# A minibinder interface on Corynebacterium purine nucleoside phosphorylase

A proline in a surface loop, just beyond the end of a β-strand, marks this site on purine nucleoside phosphorylase from Corynebacterium. A 64-residue minibinder lays its first helix across that proline and pairs its fourth strand with the target's strand. All structures and binding effects described here are predicted by computation, and none is measured in a laboratory.

Target sequence: MGVRKVFTDRRAGNLGDHVGDDPARVKNNRDKLSALLGVDLVFMEQIHSPTVTEVTADNLASPVPATDALVTTLNNVGLVVLTADCVPVLLSDEDAGIIAAVHAGRMGARNGIIRRTVQRMEELGAVPANIHALMGAAASGEKYEVPEDMAADVESKLPGSRTTTVEGTCGIDVRAGLTRQLLSLGVRSIDADPRCTITEDNFFSYRREGATGRQAGVIWME

Starting binder sequence: SDYPRTPEYREAFLKYLAYVLDARLVGAEEDKDGNVYYTFEDKNGKKTIFMVSRKTFKMTLVAQ

Computed backbone of the complex, before any changes:
Amino acid sequence: MGVRKVFTDRRAGNLGDHVGDDPARVKNNRDKLSALLGVDLVFMEQIHSPTVTEVTADNLASPVPATDALVTTLNNVGLVVLTADCVPVLLSDEDAGIIAAVHAGRMGARNGIIRRTVQRMEELGAVPANIHALMGAAASGEKYEVPEDMAADVESKLPGSRTTTVEGTCGIDVRAGLTRQLLSLGVRSIDADPRCTITEDNFFSYRREGATGRQAGVIWME
Amino acid sequence: SDYPRTPEYREAFLKYLAYVLDARLVGAEEDKDGNVYYTFEDKNGKKTIFMVSRKTFKMTLVAQ
């Protein structure tokens, strides 16, 4: 019994059903993942928003529309976040029995998706000091070049996110900004996969490839 | 879990955490239970300590 967490890469195939791939192939990949993990999966229609939605027995439907974070107290429900450069964040308070999956792109992170998710977990009984935050592979600050005005705008709401790329240009490190924000919210247990989706061929990356597939982060309570 | 737990990834995350804290890693001490305490020190001498649990492998802020 306990919290389970998994991140996929290209070896699981494309898990995104909104990227122009064959719907039957996507369904097959999702069914294989569900069977491998032994859990039913709940997906969300991610729109780069700060919107958080609670999954309950009364509204257990997939995909959950127009949301970038899912929170639940249900057991044996796999919350799924899809990415190709954005930060997948898996949050859990195992003692309280509360889990979340968050899609944190630069705009959602800037606009408070993590703060709102932690707040929603607190409303359900979580204690920030007992929350474990796990961030998956994402675009690194070394490679995620953006215009300077965008870097300044994101930094204004996500302190610590502005950096310099290996080319000497303006960049954003969303995981750095989120780490600082999580600490400021009282979350004490923070881990990350440090790999960059842009440089590691094993991951789908929109920045590298344009139209491409999605990997997933999955969290569930047994 | 599927996320990497190799020495290379641990070293990379510690460097990343030093960057986030605007600090340097100044110590690593193992206790009798195998937990490892990493101490970071910023330019003002402020110390931040994270512990990695031998049982769970979670990294947790334990002192600031």

Each variant carries one binder mutation and is compared with the running best from which it is made, initially the starting design.

## The binder's sheet and N-terminal region

If F57Y is made, the binder is predicted to bind the target about equally well. In strand 4, phenylalanine and tyrosine both only graze target D191, so the added hydroxyl appears to have little to engage. The starting design remains the running best.

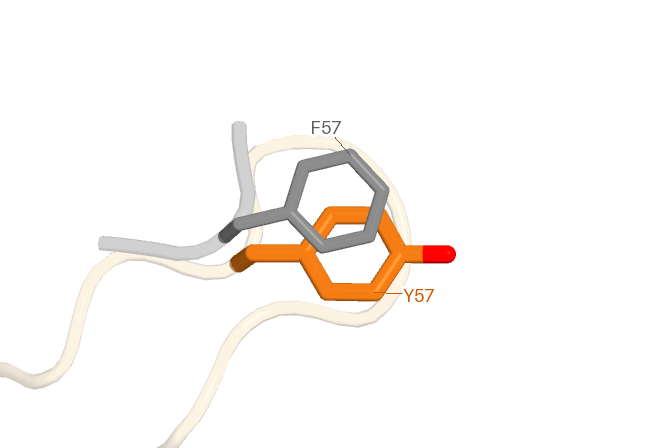
F57Y is shown with the old side chain gray and the new one orange; target residues, blue in other close-ups, are too distant to be drawn. Each close-up shows one of several predicted models, with close polar atoms joined by dashes; the text goes by what most predictions agree on, which may be fewer bonds.

After F50Q, the binder is expected to hold the target more loosely than the running best does. F50, in strand 3, lightly brushes target L183 and R188, whereas the glutamine variant cannot be placed reliably on the target. A polar amide may suit this partly nonpolar spot poorly or unsettle the binder's fold. F50 is retained.

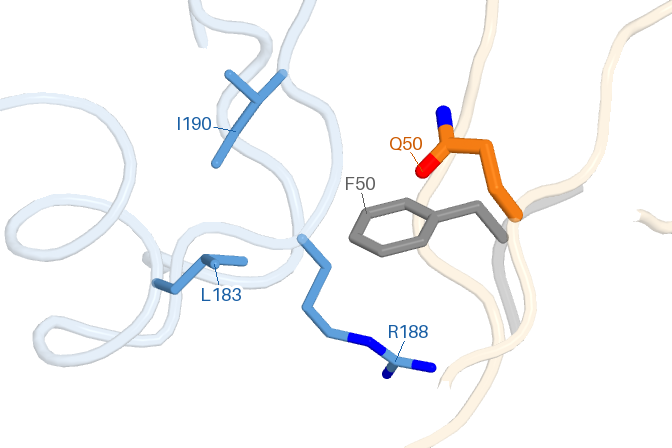
F50Q is shown with target L183, R188 and I190.

A12V yields a binder predicted to grip the target less firmly than the running best. A12, in helix 1, rests against the loop proline, target P194. The valine variant has no dependable bound model, but a branched side chain plausibly crowds a space that fits a methyl group, and valine also favors helices less. Alanine stays.

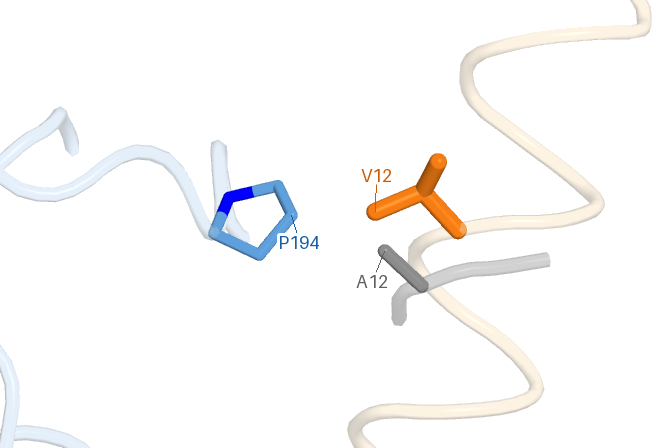
A12V is shown with target P194.

Following Y3I, predicted binding is essentially unaltered. Y3, in the binder's N-terminal loop, lies against target L134, while isoleucine meets target H132 instead. One packing contact seems to substitute for the other, and the mutation is not carried forward.

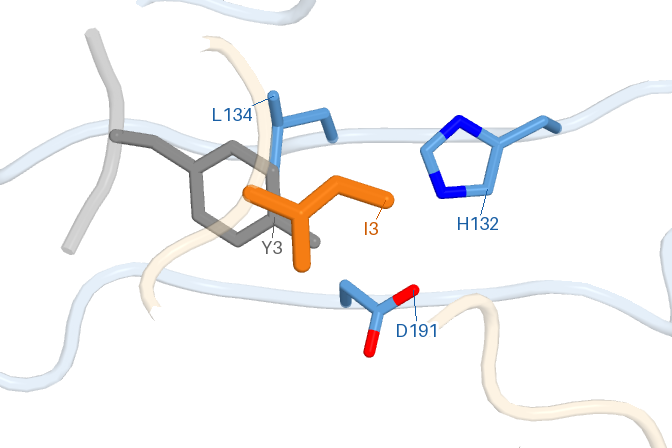
Y3I is shown with target H132, L134 and D191, the old binder overlaid on the new pose.

If P4A is made, the binder is expected to bind about as well as before. P4, in the same loop, sits against target D193, but alanine finds no lasting partner. Binder Y3 also leaves target L134, and binder Y9 loses its hydrogen bond and packing with target R195. The contacts do not explain why these losses cost so little. The running best is unchanged.

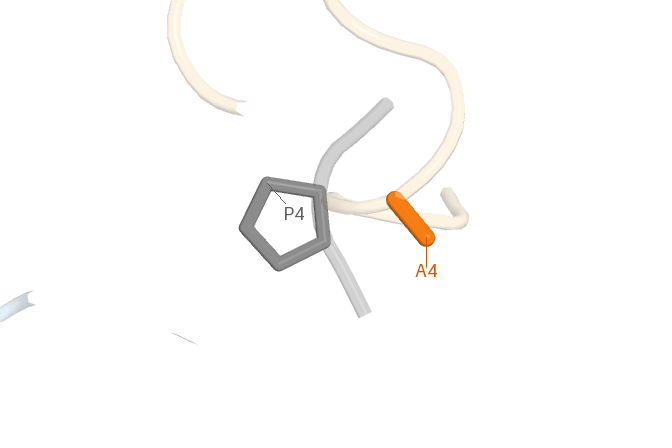
P4A is shown with the old binder overlaid on the new pose and no target residue near enough to draw.

After L61Q, the modelled binder holds the target about as tightly as the running best does. Both residues, in strand 4, lie against target R188 and form a backbone-to-backbone hydrogen bond with it. That bond needs no particular side chain, which probably explains the tolerance. Leucine is kept.

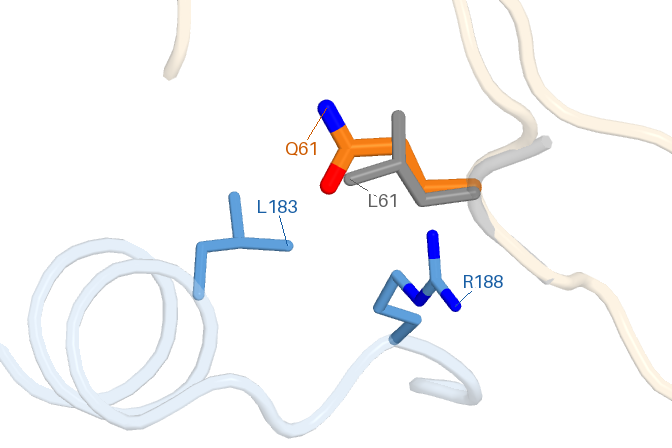
L61Q is shown with target L183 and R188.

## Helix 1 and the paired strand

L17Y yields a binder with a weaker computed grip than the running best. L17, in helix 1, makes only glancing contact with target T179, and the tyrosine variant's placement is uncertain. So slight a contact does not explain the loss, although the larger ring might disturb packing within the binder. The mutation is dropped.

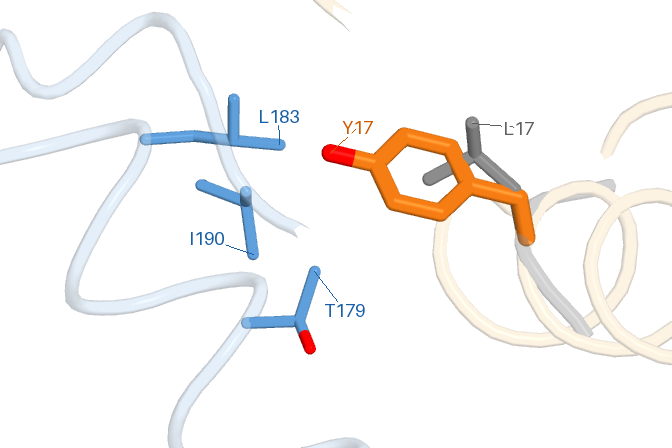
L17Y is shown with target T179, L183 and I190.

Following M59R, predicted binding is reduced. The backbone of M59, in strand 4, hydrogen bonds to the backbone of target I190 and to target D191. No trustworthy arrangement emerges for the arginine variant. Arginine could form the same bonds in principle, so the difficulty may lie in fitting a charged side chain beside the paired strands. Methionine stays.

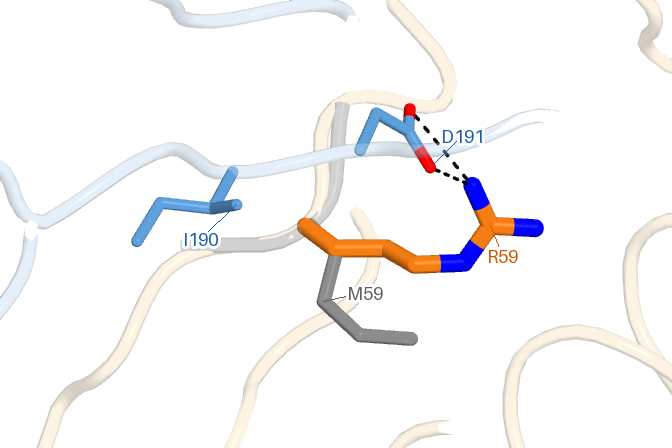
M59R is shown with target I190 and D191.

If Y9S is made, the binder is predicted to bind the target worse. Y9, in helix 1, lies across target P194 and R195 and hydrogen bonds to R195. The serine variant's bound position is unresolved, but serine is probably too short to replace the ring's packing or the reach of its hydroxyl. Tyrosine is retained.

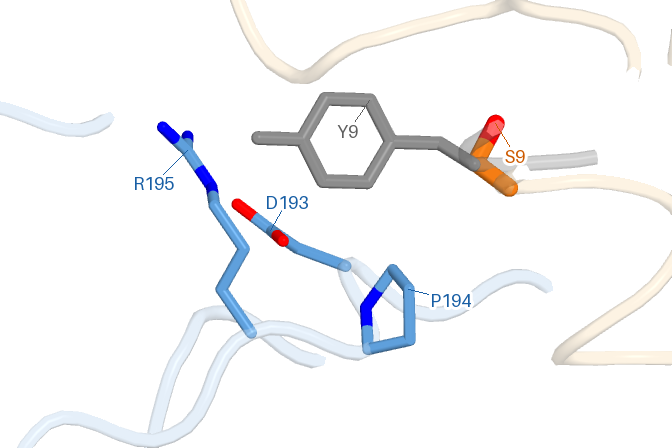
Y9S is shown with target D193, P194 and R195.

After V20I, the binder is expected to hold on more loosely than the running best does. V20, in helix 1, nestles against A176, T179 and R180 of a target helix. The isoleucine variant cannot be positioned with confidence. Since both side chains are nonpolar and β-branched, the result suggests little room for an extra carbon. Valine stays.

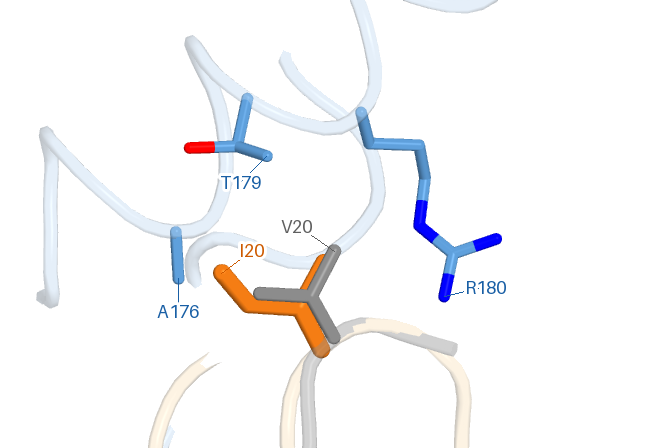
V20I is shown with target A176, T179 and R180.

L61M yields a binder predicted to grip about as firmly as the running best. Whether methionine preserves leucine's packing and backbone bond with target R188 is unknown, because this complex is not reliably modelled. The outcome is consistent with the tolerance seen for glutamine, and the starting design remains the running best.

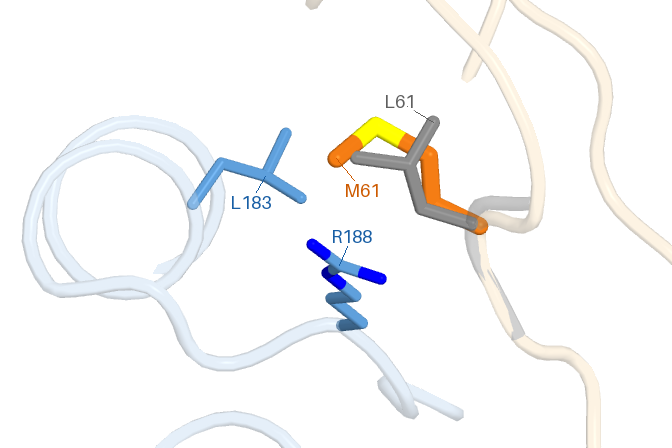
L61M is shown with target L183 and R188.

Following Y16F, predicted binding is greatly enhanced. Y16, in helix 1, presses against target D173, R175 and A176, with hydrogen bonds to D173 and the backbone of R175 and A176. Phenylalanine gives up those bonds and settles against target R175, A176 and T179. A buried hydroxyl must shed water and satisfy a strict geometry, so its bonds may not repay their cost here, and the plain ring may seat better. This variant becomes the running best.

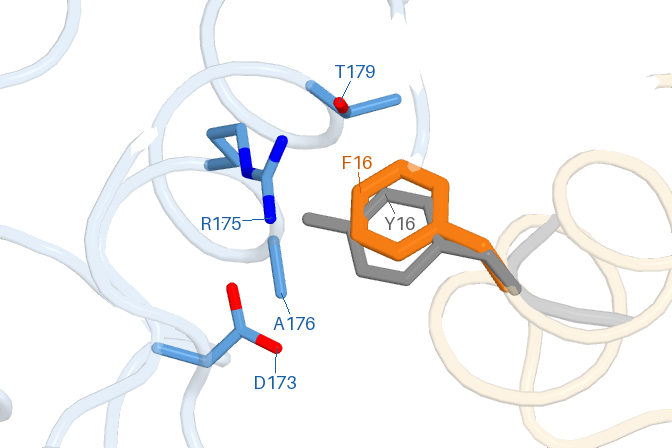
Y16F is shown with target D173, R175, A176 and T179.

## The patch around target L183

If F50W is added, the binder is predicted to bind the target better. Where phenylalanine only skims target L183 and R188, tryptophan reaches from strand 3 to lie against target L183 and I190, although binder F13 loses its contact with I190. Together with F50Q, this suggests that the patch favors a broad nonpolar surface. F50W joins Y16F in the running best.

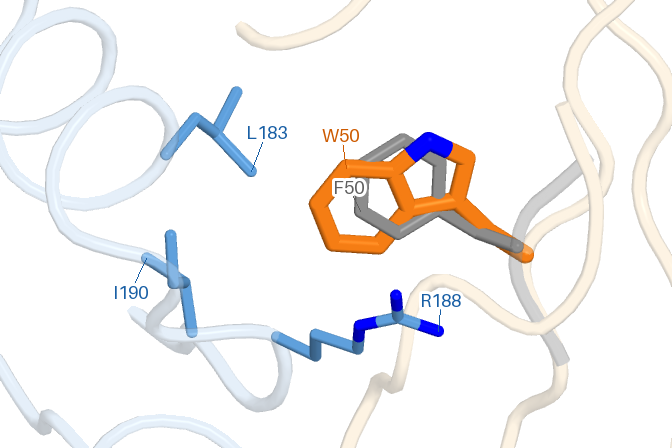
F50W is shown with target L183, R188 and I190.

After L61W, the modelled binder holds the target more loosely than the running best does. Tryptophan keeps the packing and backbone bond with target R188 and adds contact with target L183, so the contacts alone do not account for the loss. Its rigid bulk, unlike the flexible glutamine and methionine tested earlier, may crowd a patch now also occupied by binder W50. Leucine is kept.

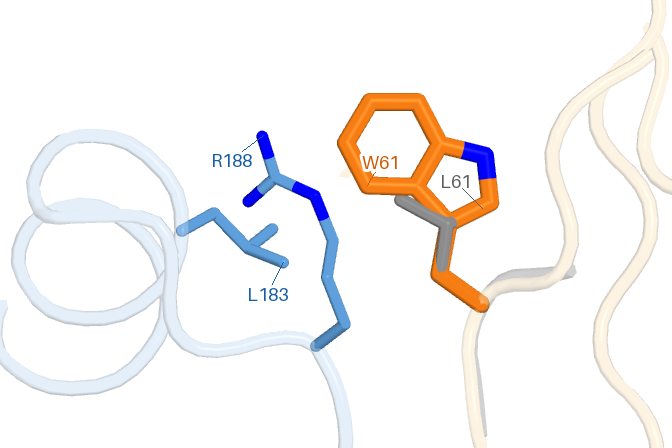
L61W is shown with target L183 and R188.

## The surface around target L134 and D191

P4F yields a binder expected to grip the target more firmly than the running best. In that design P4 touches target R195, whereas phenylalanine lies against target F7, L134 and D193. Nearby contacts rearrange: binder Y3 moves from target L134 to R195, binder D2 leaves target K5 and L134, and binder Y9 gains packing and a hydrogen bond with target D191. Because alanine was neutral in the earlier background, the gain probably reflects the ring reaching a hydrophobic patch more than the removal of proline. P4F is carried forward.

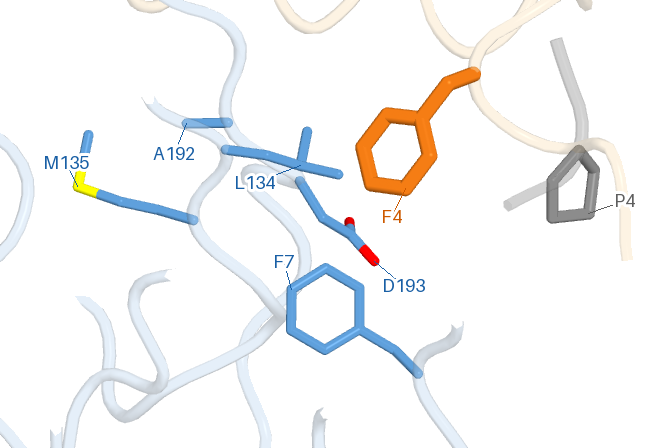
P4F is shown with target F7, L134, M135, A192 and D193, the old binder overlaid on the new pose.

Following K58N, computed binding is about the same. K58, in strand 4, leans on target H132 and sits near the similarly positive target K5. Asparagine removes that charge pairing, keeps the packing and adds a hydrogen bond to H132. These apparent gains bring no clear benefit, perhaps because water screens the charges and competes for the bond. Lysine stays.

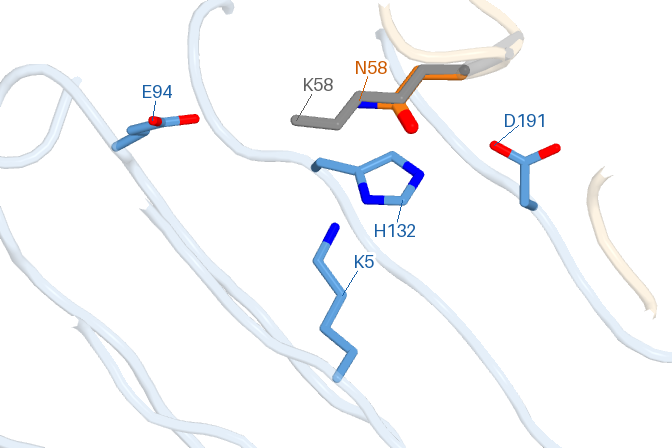
K58N is shown with target K5, E94, H132 and D191.

If M59E is made, the binder is predicted to bind the target far worse. Glutamate preserves the backbone's hydrogen bonds to target I190 and D191, but it brings a negative charge against D191, and the salt bridge from binder R10 to D191 is lost. Repulsion likely contributes to the size of the loss. Since arginine also fares worse, the position appears to prefer an uncharged side chain. The mutation is dropped.

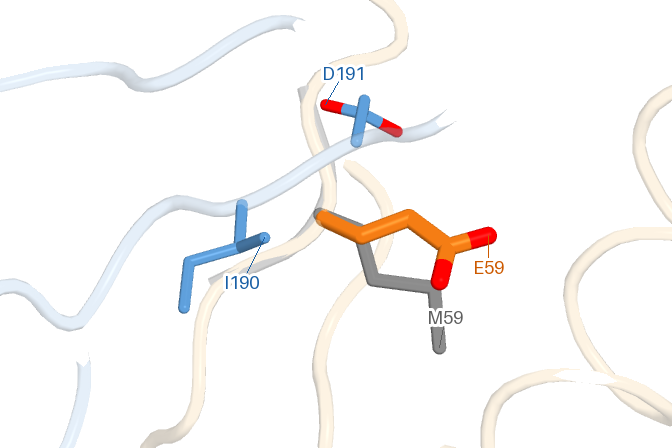
M59E is shown with target I190 and D191.

## The interface as a whole

The best design in the series is Y16F/F50W/P4F. It is predicted to bind far better than the starting design, and its interface is modelled with confidence.

Final binder sequence: SDYFRTPEYREAFLKFLAYVLDARLVGAEEDKDGNVYYTFEDKNGKKTIWMVSRKTFKMTLVAQ

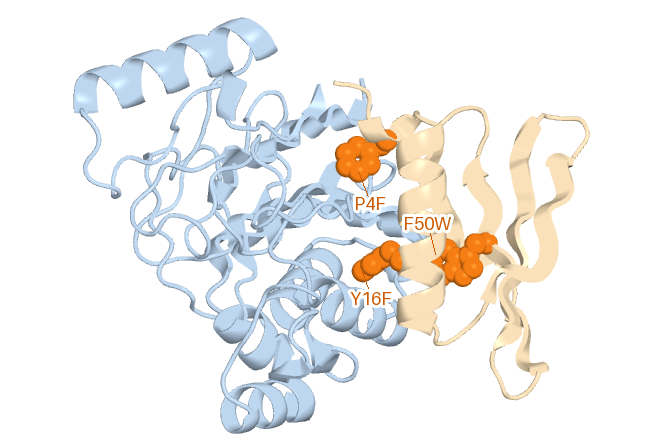
The final complex is shown with the target pale blue, the binder pale orange and the side chains that differ from the start as orange spheres.

The predictions favor a binder that pairs a strand with the target and surrounds it with well-fitted nonpolar side chains. The backbones of binder M59 and L61 bond to target I190 and R188, supported by a hydrogen bond from binder T60 to target S189 and a salt bridge from binder R10 to target D191. The largest predicted gain comes from phenylalanine at binder position 16, against target R175 and A176. Tryptophan at position 50 suits target L183, and phenylalanine at position 4 suits target F7 and L134. Along helix 1, the predictions favor keeping tyrosine at 9, alanine at 12, leucine at 17 and valine at 20.

Binder positions 3, 57 and 58 tolerate the substitutions tested, and position 61 accepts flexible side chains of moderate size. The predictions disfavor added bulk at 12, 17 and 20, tryptophan at 61, a ring hydroxyl at 16, and smaller polar residues in place of the rings at 9 and 50. They also disfavor either charge at position 59, above all a negative one beside target D191.